A tryptophan on a helix, beside a strand surface bearing aromatic and charged side chains, marked the binding site on NADPH-dependent 7-cyano-7-deazaguanine reductase from Alkalilimnicola ehrlichii. The binder was a 79-residue helical minibinder. All structures were modelled, and each effect on binding came from computation rather than experiment.

Target sequence: MSTQPSKDLETFPNPRPERDFVLHMRIPEFTCLCPKTGQPDFATIHLDYVPDERCVELKSLKLYMWSFRDQGAFHEAITNEILDDLVRATEPRYMKVTAEFYVRGGIYTTVVAEHRKPGWAPAPKVELA

Starting binder: GIVRYAAWAIDFIEELIRDGRLDKAEELAEAFRNLFDDPEFMEFWREMDKDLTPDEEREFRRAVFKKLDYLLDLIRRNR

Predicted complex (target, then binder):
Amino acid sequence: MSTQPSKDLETFPNPRPERDFVLHMRIPEFTCLCPKTGQPDFATIHLDYVPDERCVELKSLKLYMWSFRDQGAFHEAITNEILDDLVRATEPRYMKVTAEFYVRGGIYTTVVAEHRKPGWAPAPKVELA
Amino acid sequence: GIVRYAAWAIDFIEELIRDGRLDKAEELAEAFRNLFDDPEFMEFWREMDKDLTPDEEREFRRAVFKKLDYLLDLIRRNR
């Protein structure tokens, strides 16, 4: 019920654990702070994952992403922190976090961080002749 | 505060428009419009920053939506 900043991620049971399916989520208004200037850095976060037993609850994910607004961090660090937190909460078969940082007049950075449960591989693609 | 945050977001959207990145500008303008219309986001911000009275918050939201809607209209007309 709290609306205070929180890094706590809530989960709920995967409704179809017998099959692999992919969840795609996009957070286009992600904000953190530039560690050098203290000004906001804006990013689009893409979350792609194949759930195992648990899915992330969307309201908690929303509050979680908002909690970074005061955090100064390098783009590489914050992207990996997001991955690690989500993996800890959901233990997914596969997860990828892609962070596209918007940069004013400079280098545009995309950070891709990936997790795969040991032994998991996607099903072979069906080739159509 | 939220007023300064919104000003930074709007300034960034305007920069994207000036740079010709209209797809990104539209996406971000829509995202911030939805964000400032989200009662959970407004409550989140109130807990962290108690700068505004309820009347000031109402006026802030009206001004922000007016500006974001203007920018969205500008983007869509210049495609």
């Amino acid at each position: 019920m709290s609306t205070q900043p929180s890094k706590d991620l809530e989960t709920f049971p995967n409704p179809r654990p017998e099959r692999d399916f992919v969840l795609h989520m996009r957070i286009p208004e992600f904000t953190c702070l530039c560690p050098k200037t203290g000004q906001p850095d804006f990013a689009t976060i893409h979350l792609d994952y194949v759930p195992d037993e648990r899915c992330v609850e969307l309201k908690s994910l929303k509050l979680y992403m908002w909690s970074f607004r005061d955090q100064g961090a390098f783009h590489e660090a914050i992207t990996n922190e997001i991955l690690d937190d989500l993996v800890r909460a959901t233990e997914p078969r596969y997860m990828k976090v892609t962070a596209e940082f918007y940069v004013r007049g400079g280098i545009y950075t995309t950070v891709v961080a990936e997790h795969r449960k040991p032994g998991w591989a996607p099903a072979p693609k069906v080739e159509l002749a | 505060g939220i007023v300064r945050y919104a000003a930074w977001a709007i300034d960034f959207i305007e920069e994207l428009i000036r740079d010709g990145r209209l797809d990104k500008a539209e996406e971000l303008a829509e995202a911030f419009r939805n964000l400032f219309d989200d009662p959970e986001f407004m409550e989140f911000w109130r807990e962290m920053d108690k700068d505004l009275t309820p009347d000031e918050e109402r006026e802030f939201r009206r001004a922000v939506f007016k500006k974001l809607d203007y920018l969205l209209d500008l983007i869509r007309r210049n495609r």

Each mutant carried binder substitutions made on the incumbent, the best design so far, and was compared with it.

## Mutant 1

In Lys24→Met + Glu27→Leu + Phe44→Asn, the original helix 2 residues touched target Tyr102 (Lys24) and Arg26 and Pro28 (Glu27), while Phe44 on helix 3 lay against target Pro5, Trp66 and Arg69. With these substitutions present, the binder's predicted hold loosened. No reliable pose emerged. Losing the Arg26 salt bridge or putting a small amide beside Trp66 could each have contributed.

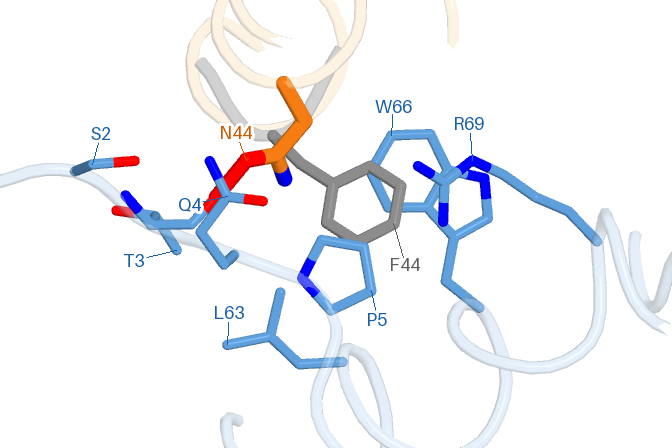
Phe44→Asn near target Pro5, Trp66 and Arg69, with the old side chain gray, the new one orange and target residues blue. Here and below, any dashes link polar atoms that lie close in one sampled model; the text goes by what most predictions agree on, which may be fewer bonds.

## Mutant 2

Tyr5→Leu + Phe44→Asn + Glu47→Pro removed a helix 1 hydrogen bond to target Thr31, the ring beside Trp66 and a glancing contact with Gln4. The computed effect on binding was negative. Placement was again uncertain. The recurring Asn44 suggested a need for nonpolar bulk there, although proline could also have distorted helix 3.

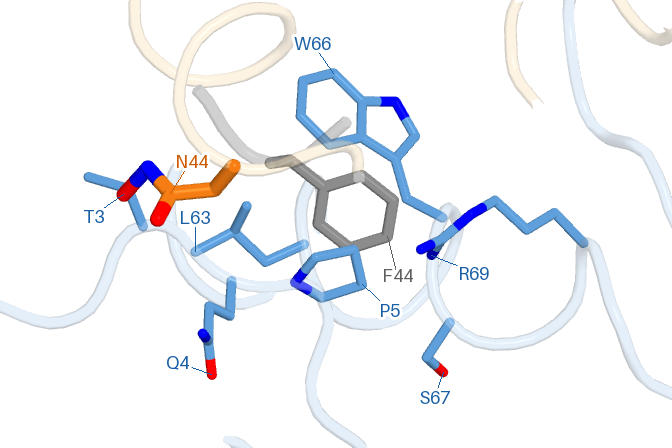
Phe44→Asn near target Leu63, Trp66 and Ser67.

## Mutant 3

Glu15→Met + Glu47→Asp + Met48→Ile replaced a salt bridge to target Arg104, the marginal Gln4 contact and packing against Pro5 and Arg69. Judged against the incumbent, the mutant conferred essentially no change in predicted binding and was not retained. Met15 still lay against Arg104, Asp47 had no lasting partner and Ile48 grazed Arg69, suggesting that the lost interactions were dispensable.

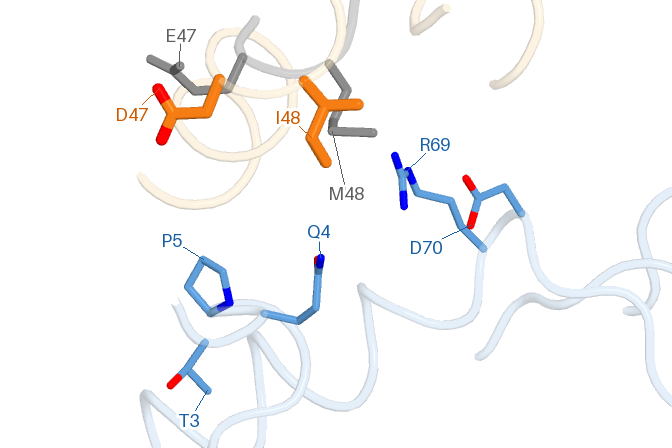
Met48→Ile + Glu47→Asp near target Gln4, Pro5 and Arg69.

## Mutant 4

Phe41→Ile + Glu43→Arg altered helix 3 residues resting on target Trp66 and Thr3, respectively. Afterwards, the modelled affinity was about the same, and the incumbent stayed. Ile41 contacted both Leu63 and Trp66, while Arg43 found no consistent partner. A sizeable aliphatic group could apparently stand in for the ring.

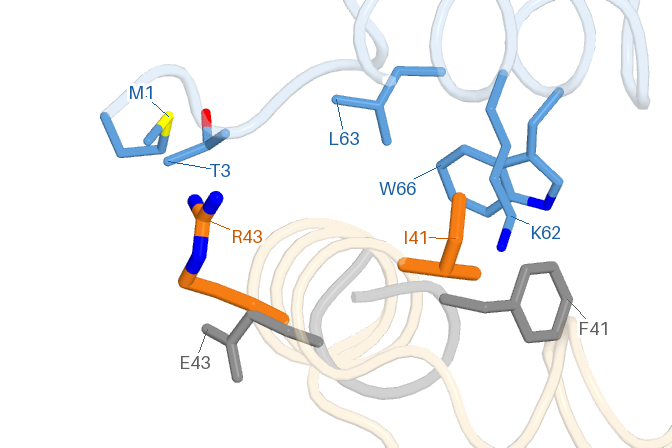
Phe41→Ile + Glu43→Arg near target Thr3, Leu63 and Trp66.

## Mutant 5

In Phe32→Tyr + Leu35→Ala + Glu43→Lys, the old residues touched target Glu29 and Phe42, Glu29 and Trp66, and Thr3, respectively. With these changes, predicted affinity fell. The complex could not be modelled with confidence. Alanine probably left Trp66 less covered, and the added hydroxyl may have fitted poorly.

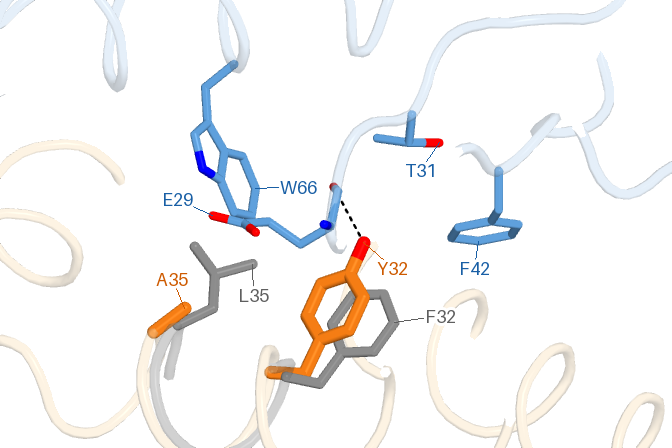
Phe32→Tyr + Leu35→Ala near target Glu29, Phe42 and Trp66.

## Mutant 6

Leu35→Met + Phe44→Leu + Trp45→Tyr changed the binder's cluster around target Trp66 (touched by Leu35 and Phe44) and Arg69 (touched by Phe44 and Trp45). With all three present, the predicted hold tightened, and the mutant became the incumbent. Met35 and Leu44 contacted Trp66, Leu44 also reached Ser67, and Tyr45 only brushed Arg69. Binder Leu28 gained target Pro28 and Glu29. Slimmer side chains may have let the helices settle better, but no single substitution could be credited.

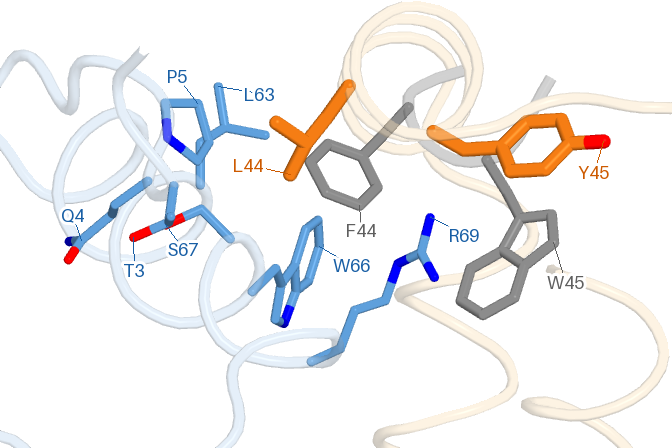
Phe44→Leu + Trp45→Tyr near target Trp66, Ser67 and Arg69.

## Mutant 7

Phe12→Val + Glu40→Asp + Phe41→Val shortened side chains that contacted target Phe42 and Tyr102, Leu63, and Trp66 and Arg69, respectively. The predicted effect was strongly negative. No dependable pose was found, plausibly because both aromatic patches of the target lost cover at once.

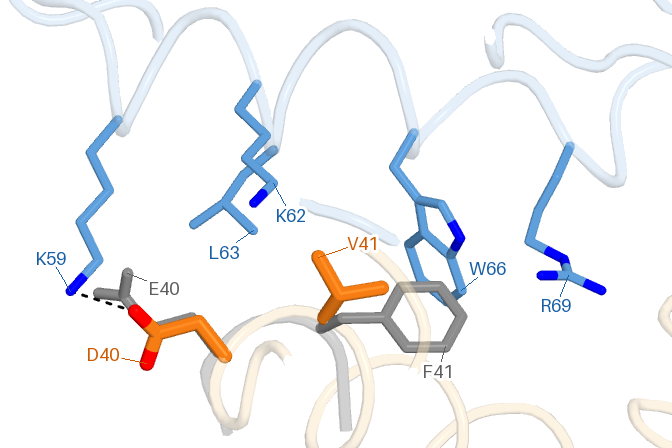
Glu40→Asp + Phe41→Val near target Leu63, Trp66 and Arg69.

## Mutant 8

Trp8→Lys + Glu27→Trp + Phe32→Tyr replaced residues facing target Leu33 and Pro40, Arg26 and Pro28, and Glu29 and Phe42, respectively. Relative to the incumbent, the mutant conferred greatly diminished binding in the model. The binder adopted a different pose: Lys8 paired with target Glu29 and touched Trp66, Trp27 met Gly38 and Gln39, and Tyr32 met Pro40. The original orientation probably relied on some of the replaced side chains.

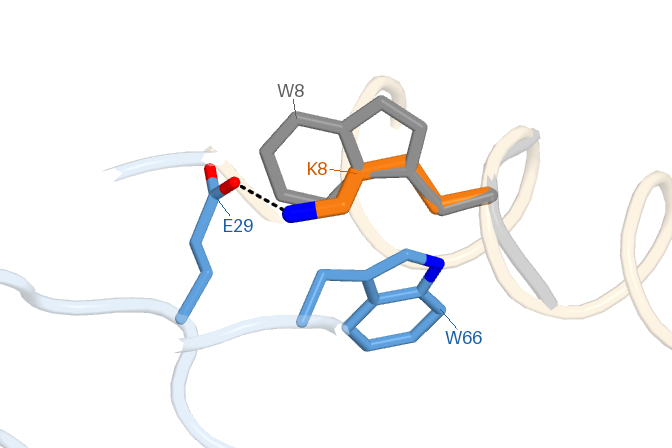
Trp8→Lys with target Glu29 and Trp66, the old binder superposed on the new pose.

## Mutant 9

In Arg21→Phe + Leu28→Met + Phe41→Arg, the loop arginine had grazed target Tyr102, Leu28 had contacted Pro28 and Glu29, and Phe41 had covered Trp66 and Arg69. After the substitutions, computed affinity was far lower. The pose was unresolved. Introducing a positive charge beside target Arg69 was one likely liability.

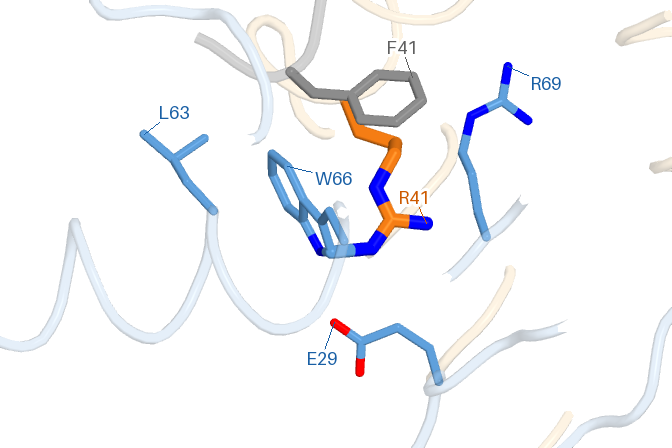
Phe41→Arg near target Leu63, Trp66 and Arg69.

## Mutant 10

Tyr5→Phe + Asp49→Ser removed the hydroxyl of a residue hydrogen-bonded to target Thr31, and a loop carboxylate that paired with Arg69 despite lying near Asp70. With this pair, predicted affinity fell steeply. No credible placement remained. Either polar interaction may have helped orient the binder.

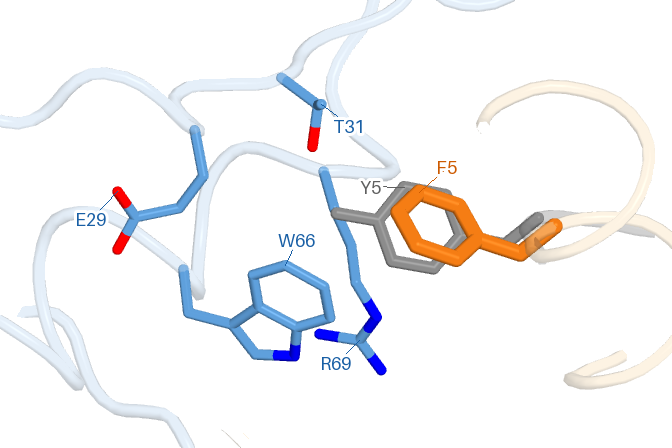
Tyr5→Phe near target Thr31 and Arg69.

## Mutant 11

Asp19→Met + Leu28→Ile + Asp49→Lys affected a slight contact with target Tyr102, packing against Pro28 and Glu29, and the Arg69 salt bridge. With these in place, the modelled hold loosened markedly. The docking was uncertain. As in mutant 10, loss of Asp49 was a plausible cause, though branching at position 28 could also have mattered.

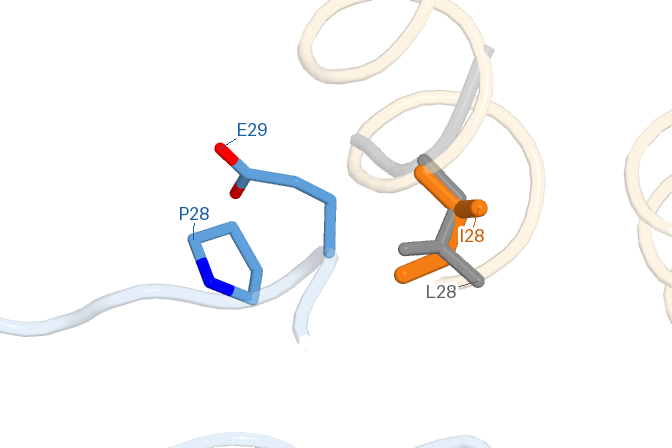
Leu28→Ile near target Pro28 and Glu29, the mutant superposed on the earlier design's pose.

## Mutant 12

Phe12→Tyr + Phe32→Tyr added hydroxyls to rings that both touched target Phe42, with Phe12 also meeting Tyr102 and Phe32 meeting Glu29. The computed effect was strongly negative. The model gave no trustworthy pose, suggesting that the space around Phe42 accommodated extra polar bulk poorly.

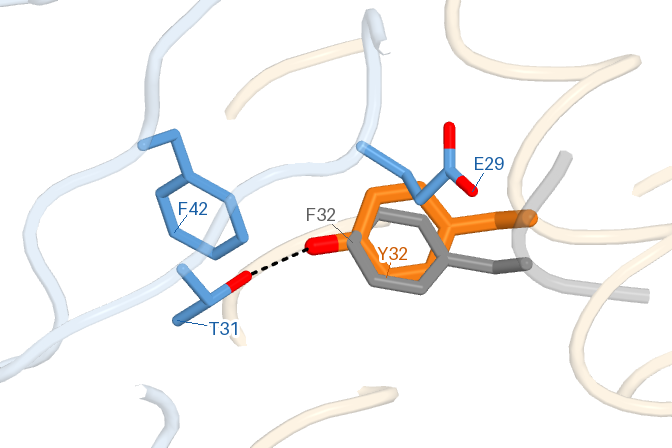
Phe32→Tyr near target Glu29, Thr31 and Phe42.

## Mutant 13

In Ala9→Asp + Leu16→Ile + Arg62→Glu, Ala9 had skimmed target Phe42, Leu16 had rested on Tyr102, and Arg62 on binder helix 4 had no regular partner. Judged against the incumbent, the mutant conferred improved predicted binding and replaced it. Asp9 formed a salt bridge with target Arg69, which Met35 now also touched. Ile16 kept Tyr102, and Glu62 remained off the interface. The new charge pair was the likeliest explanation, although it was not tested alone.

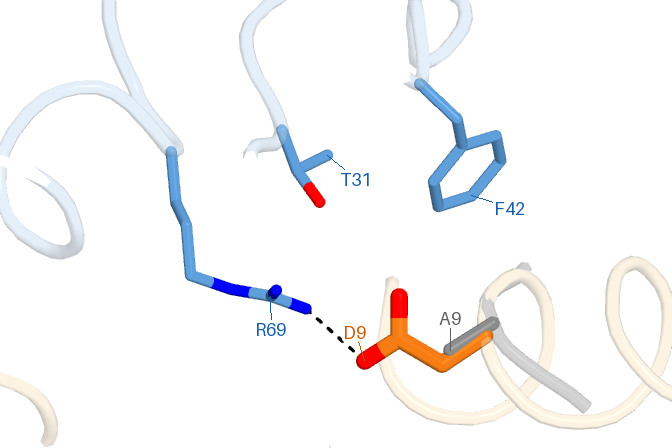
Ala9→Asp near target Thr31, Phe42 and Arg69.

## Mutant 14

Phe32→Leu + Met48→Lys replaced residues contacting target Glu29 and Phe42, and Ser67 and Asp70, respectively. After these substitutions, predicted affinity was higher, and both were carried forward. Leu32 kept only Glu29, while Lys48 formed a salt bridge with Asp70. Binder Arg21 gained a hydrogen bond to target Tyr108, and Tyr45 one to the Trp66 backbone. Charge complementarity and a less crowded position 32 may both have helped.

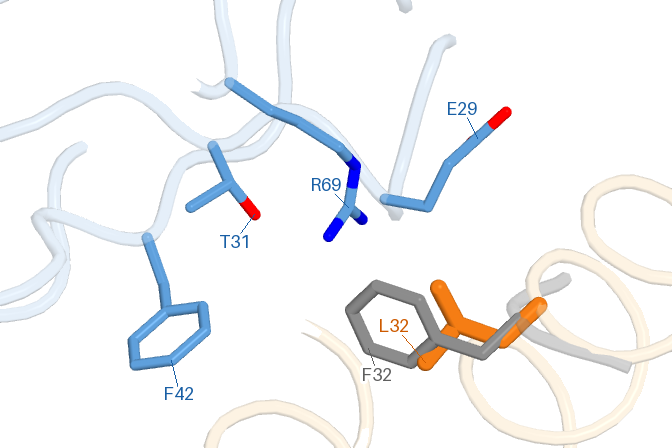
Phe32→Leu near target Glu29, Phe42 and Arg69.

## Mutant 15

Asp9→Met + Phe12→Ile removed the helix 1 salt bridge to target Arg69 and the ring against Phe42 and Tyr102. With these changes, computed affinity fell sharply. Met9 contacted Thr31 and Phe42, and Ile12 touched Phe42, Tyr102 and Arg104, but binder Tyr5 left Arg69 and Asp70, and Trp8 left Leu33. The new packing apparently did not make up for the lost charge pair and ring.

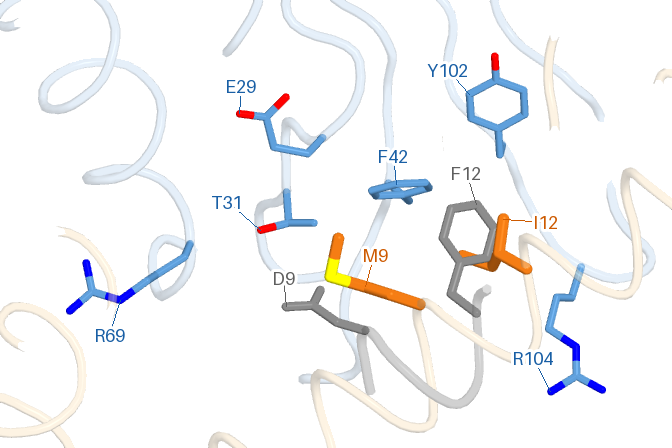
Phe12→Ile + Asp9→Met near target Phe42, Arg69 and Tyr102.

## Mutant 16

Asp19→Ile + Arg21→Lys + Met35→Ser altered a faint contact with target Tyr102, the hydrogen bond to Tyr108 and packing against Trp66 and Arg69. With this set present, the predicted hold loosened greatly. No convincing pose was obtained. Serine, like alanine earlier, was probably too short to cover Trp66, though the other changes may have contributed.

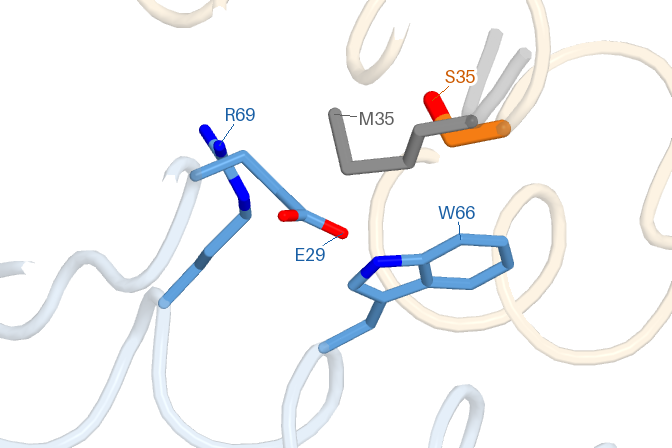
Met35→Ser near target Trp66 and Arg69, the mutant superposed on the earlier design's pose.

## Mutant 17

Trp8→Arg + Phe12→Glu + Leu44→Phe replaced residues lying against target Leu33 and Pro40, Phe42 and Tyr102, and Ser6 and Trp66, respectively. The modelled effect was strongly negative. Arg8 hydrogen-bonded to Thr31 and the Arg69 backbone and paired with Asp70, Glu12 sat against Phe42 and Tyr102, and Phe44 had no stable contact. The polar gains probably could not offset a carboxylate on an aromatic patch and the lost packing.

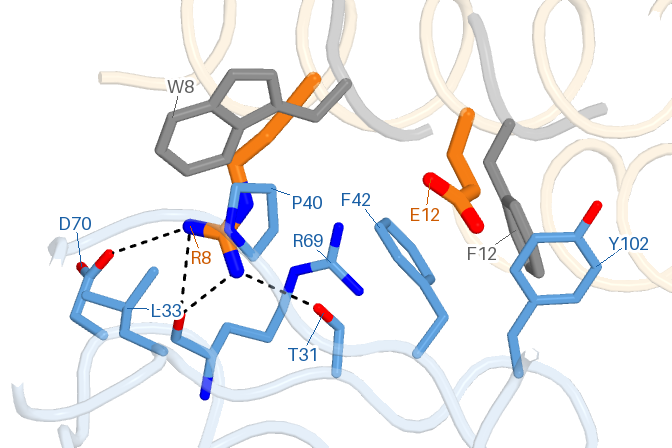
Trp8→Arg + Phe12→Glu near target Pro40, Phe42, Asp70 and Tyr102.

## Final design and site preferences

Mutant 14 was the best design overall, with a confidently modelled interface and far better predicted binding than the start. It carried Ala9→Asp + Leu16→Ile + Phe32→Leu + Leu35→Met + Phe44→Leu + Trp45→Tyr + Met48→Lys + Arg62→Glu.

Final binder: GIVRYAAWDIDFIEEIIRDGRLDKAEELAEALRNMFDDPEFMELYREKDKDLTPDEEREFREAVFKKLDYLLDLIRRNR

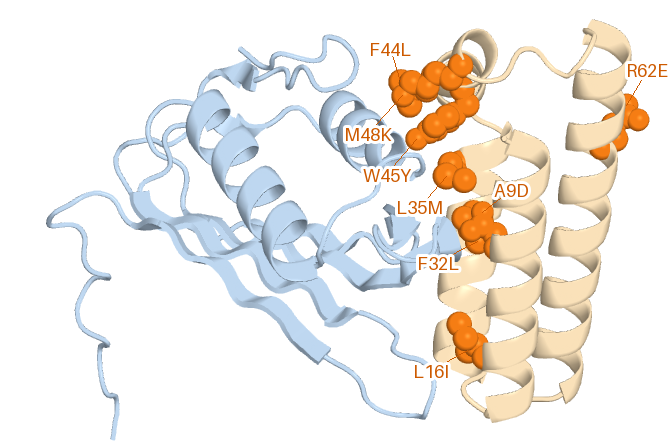
The final complex, with the target pale blue, the binder pale orange and side chains that differ from the start as orange spheres.

Because substitutions came in groups, preferences at single positions remained inferences. The predictions favored nonpolar cover for target Trp66 from binder Met35, Leu44 and Phe41, where isoleucine was also tolerated. On the strand surface, they favored Trp8 against target Leu33 and Pro40, Phe12 against Phe42 and Tyr102, and leucines at binder positions 28 and 32 beside Glu29.

Around this packing, the predictions favored complementary charges: binder Asp9 for target Arg69, Lys48 for Asp70 and Glu27 for Arg26, with Asp49 retained. They also favored Tyr5 beside target Arg69 and Asp70, and hydrogen bonds from Tyr45 to the target backbone and from Arg21 to Tyr108. They disfavored small or polar side chains over Trp66, tyrosine at binder position 32, a charge at position 8 or 41, and every replacement tried for Phe12.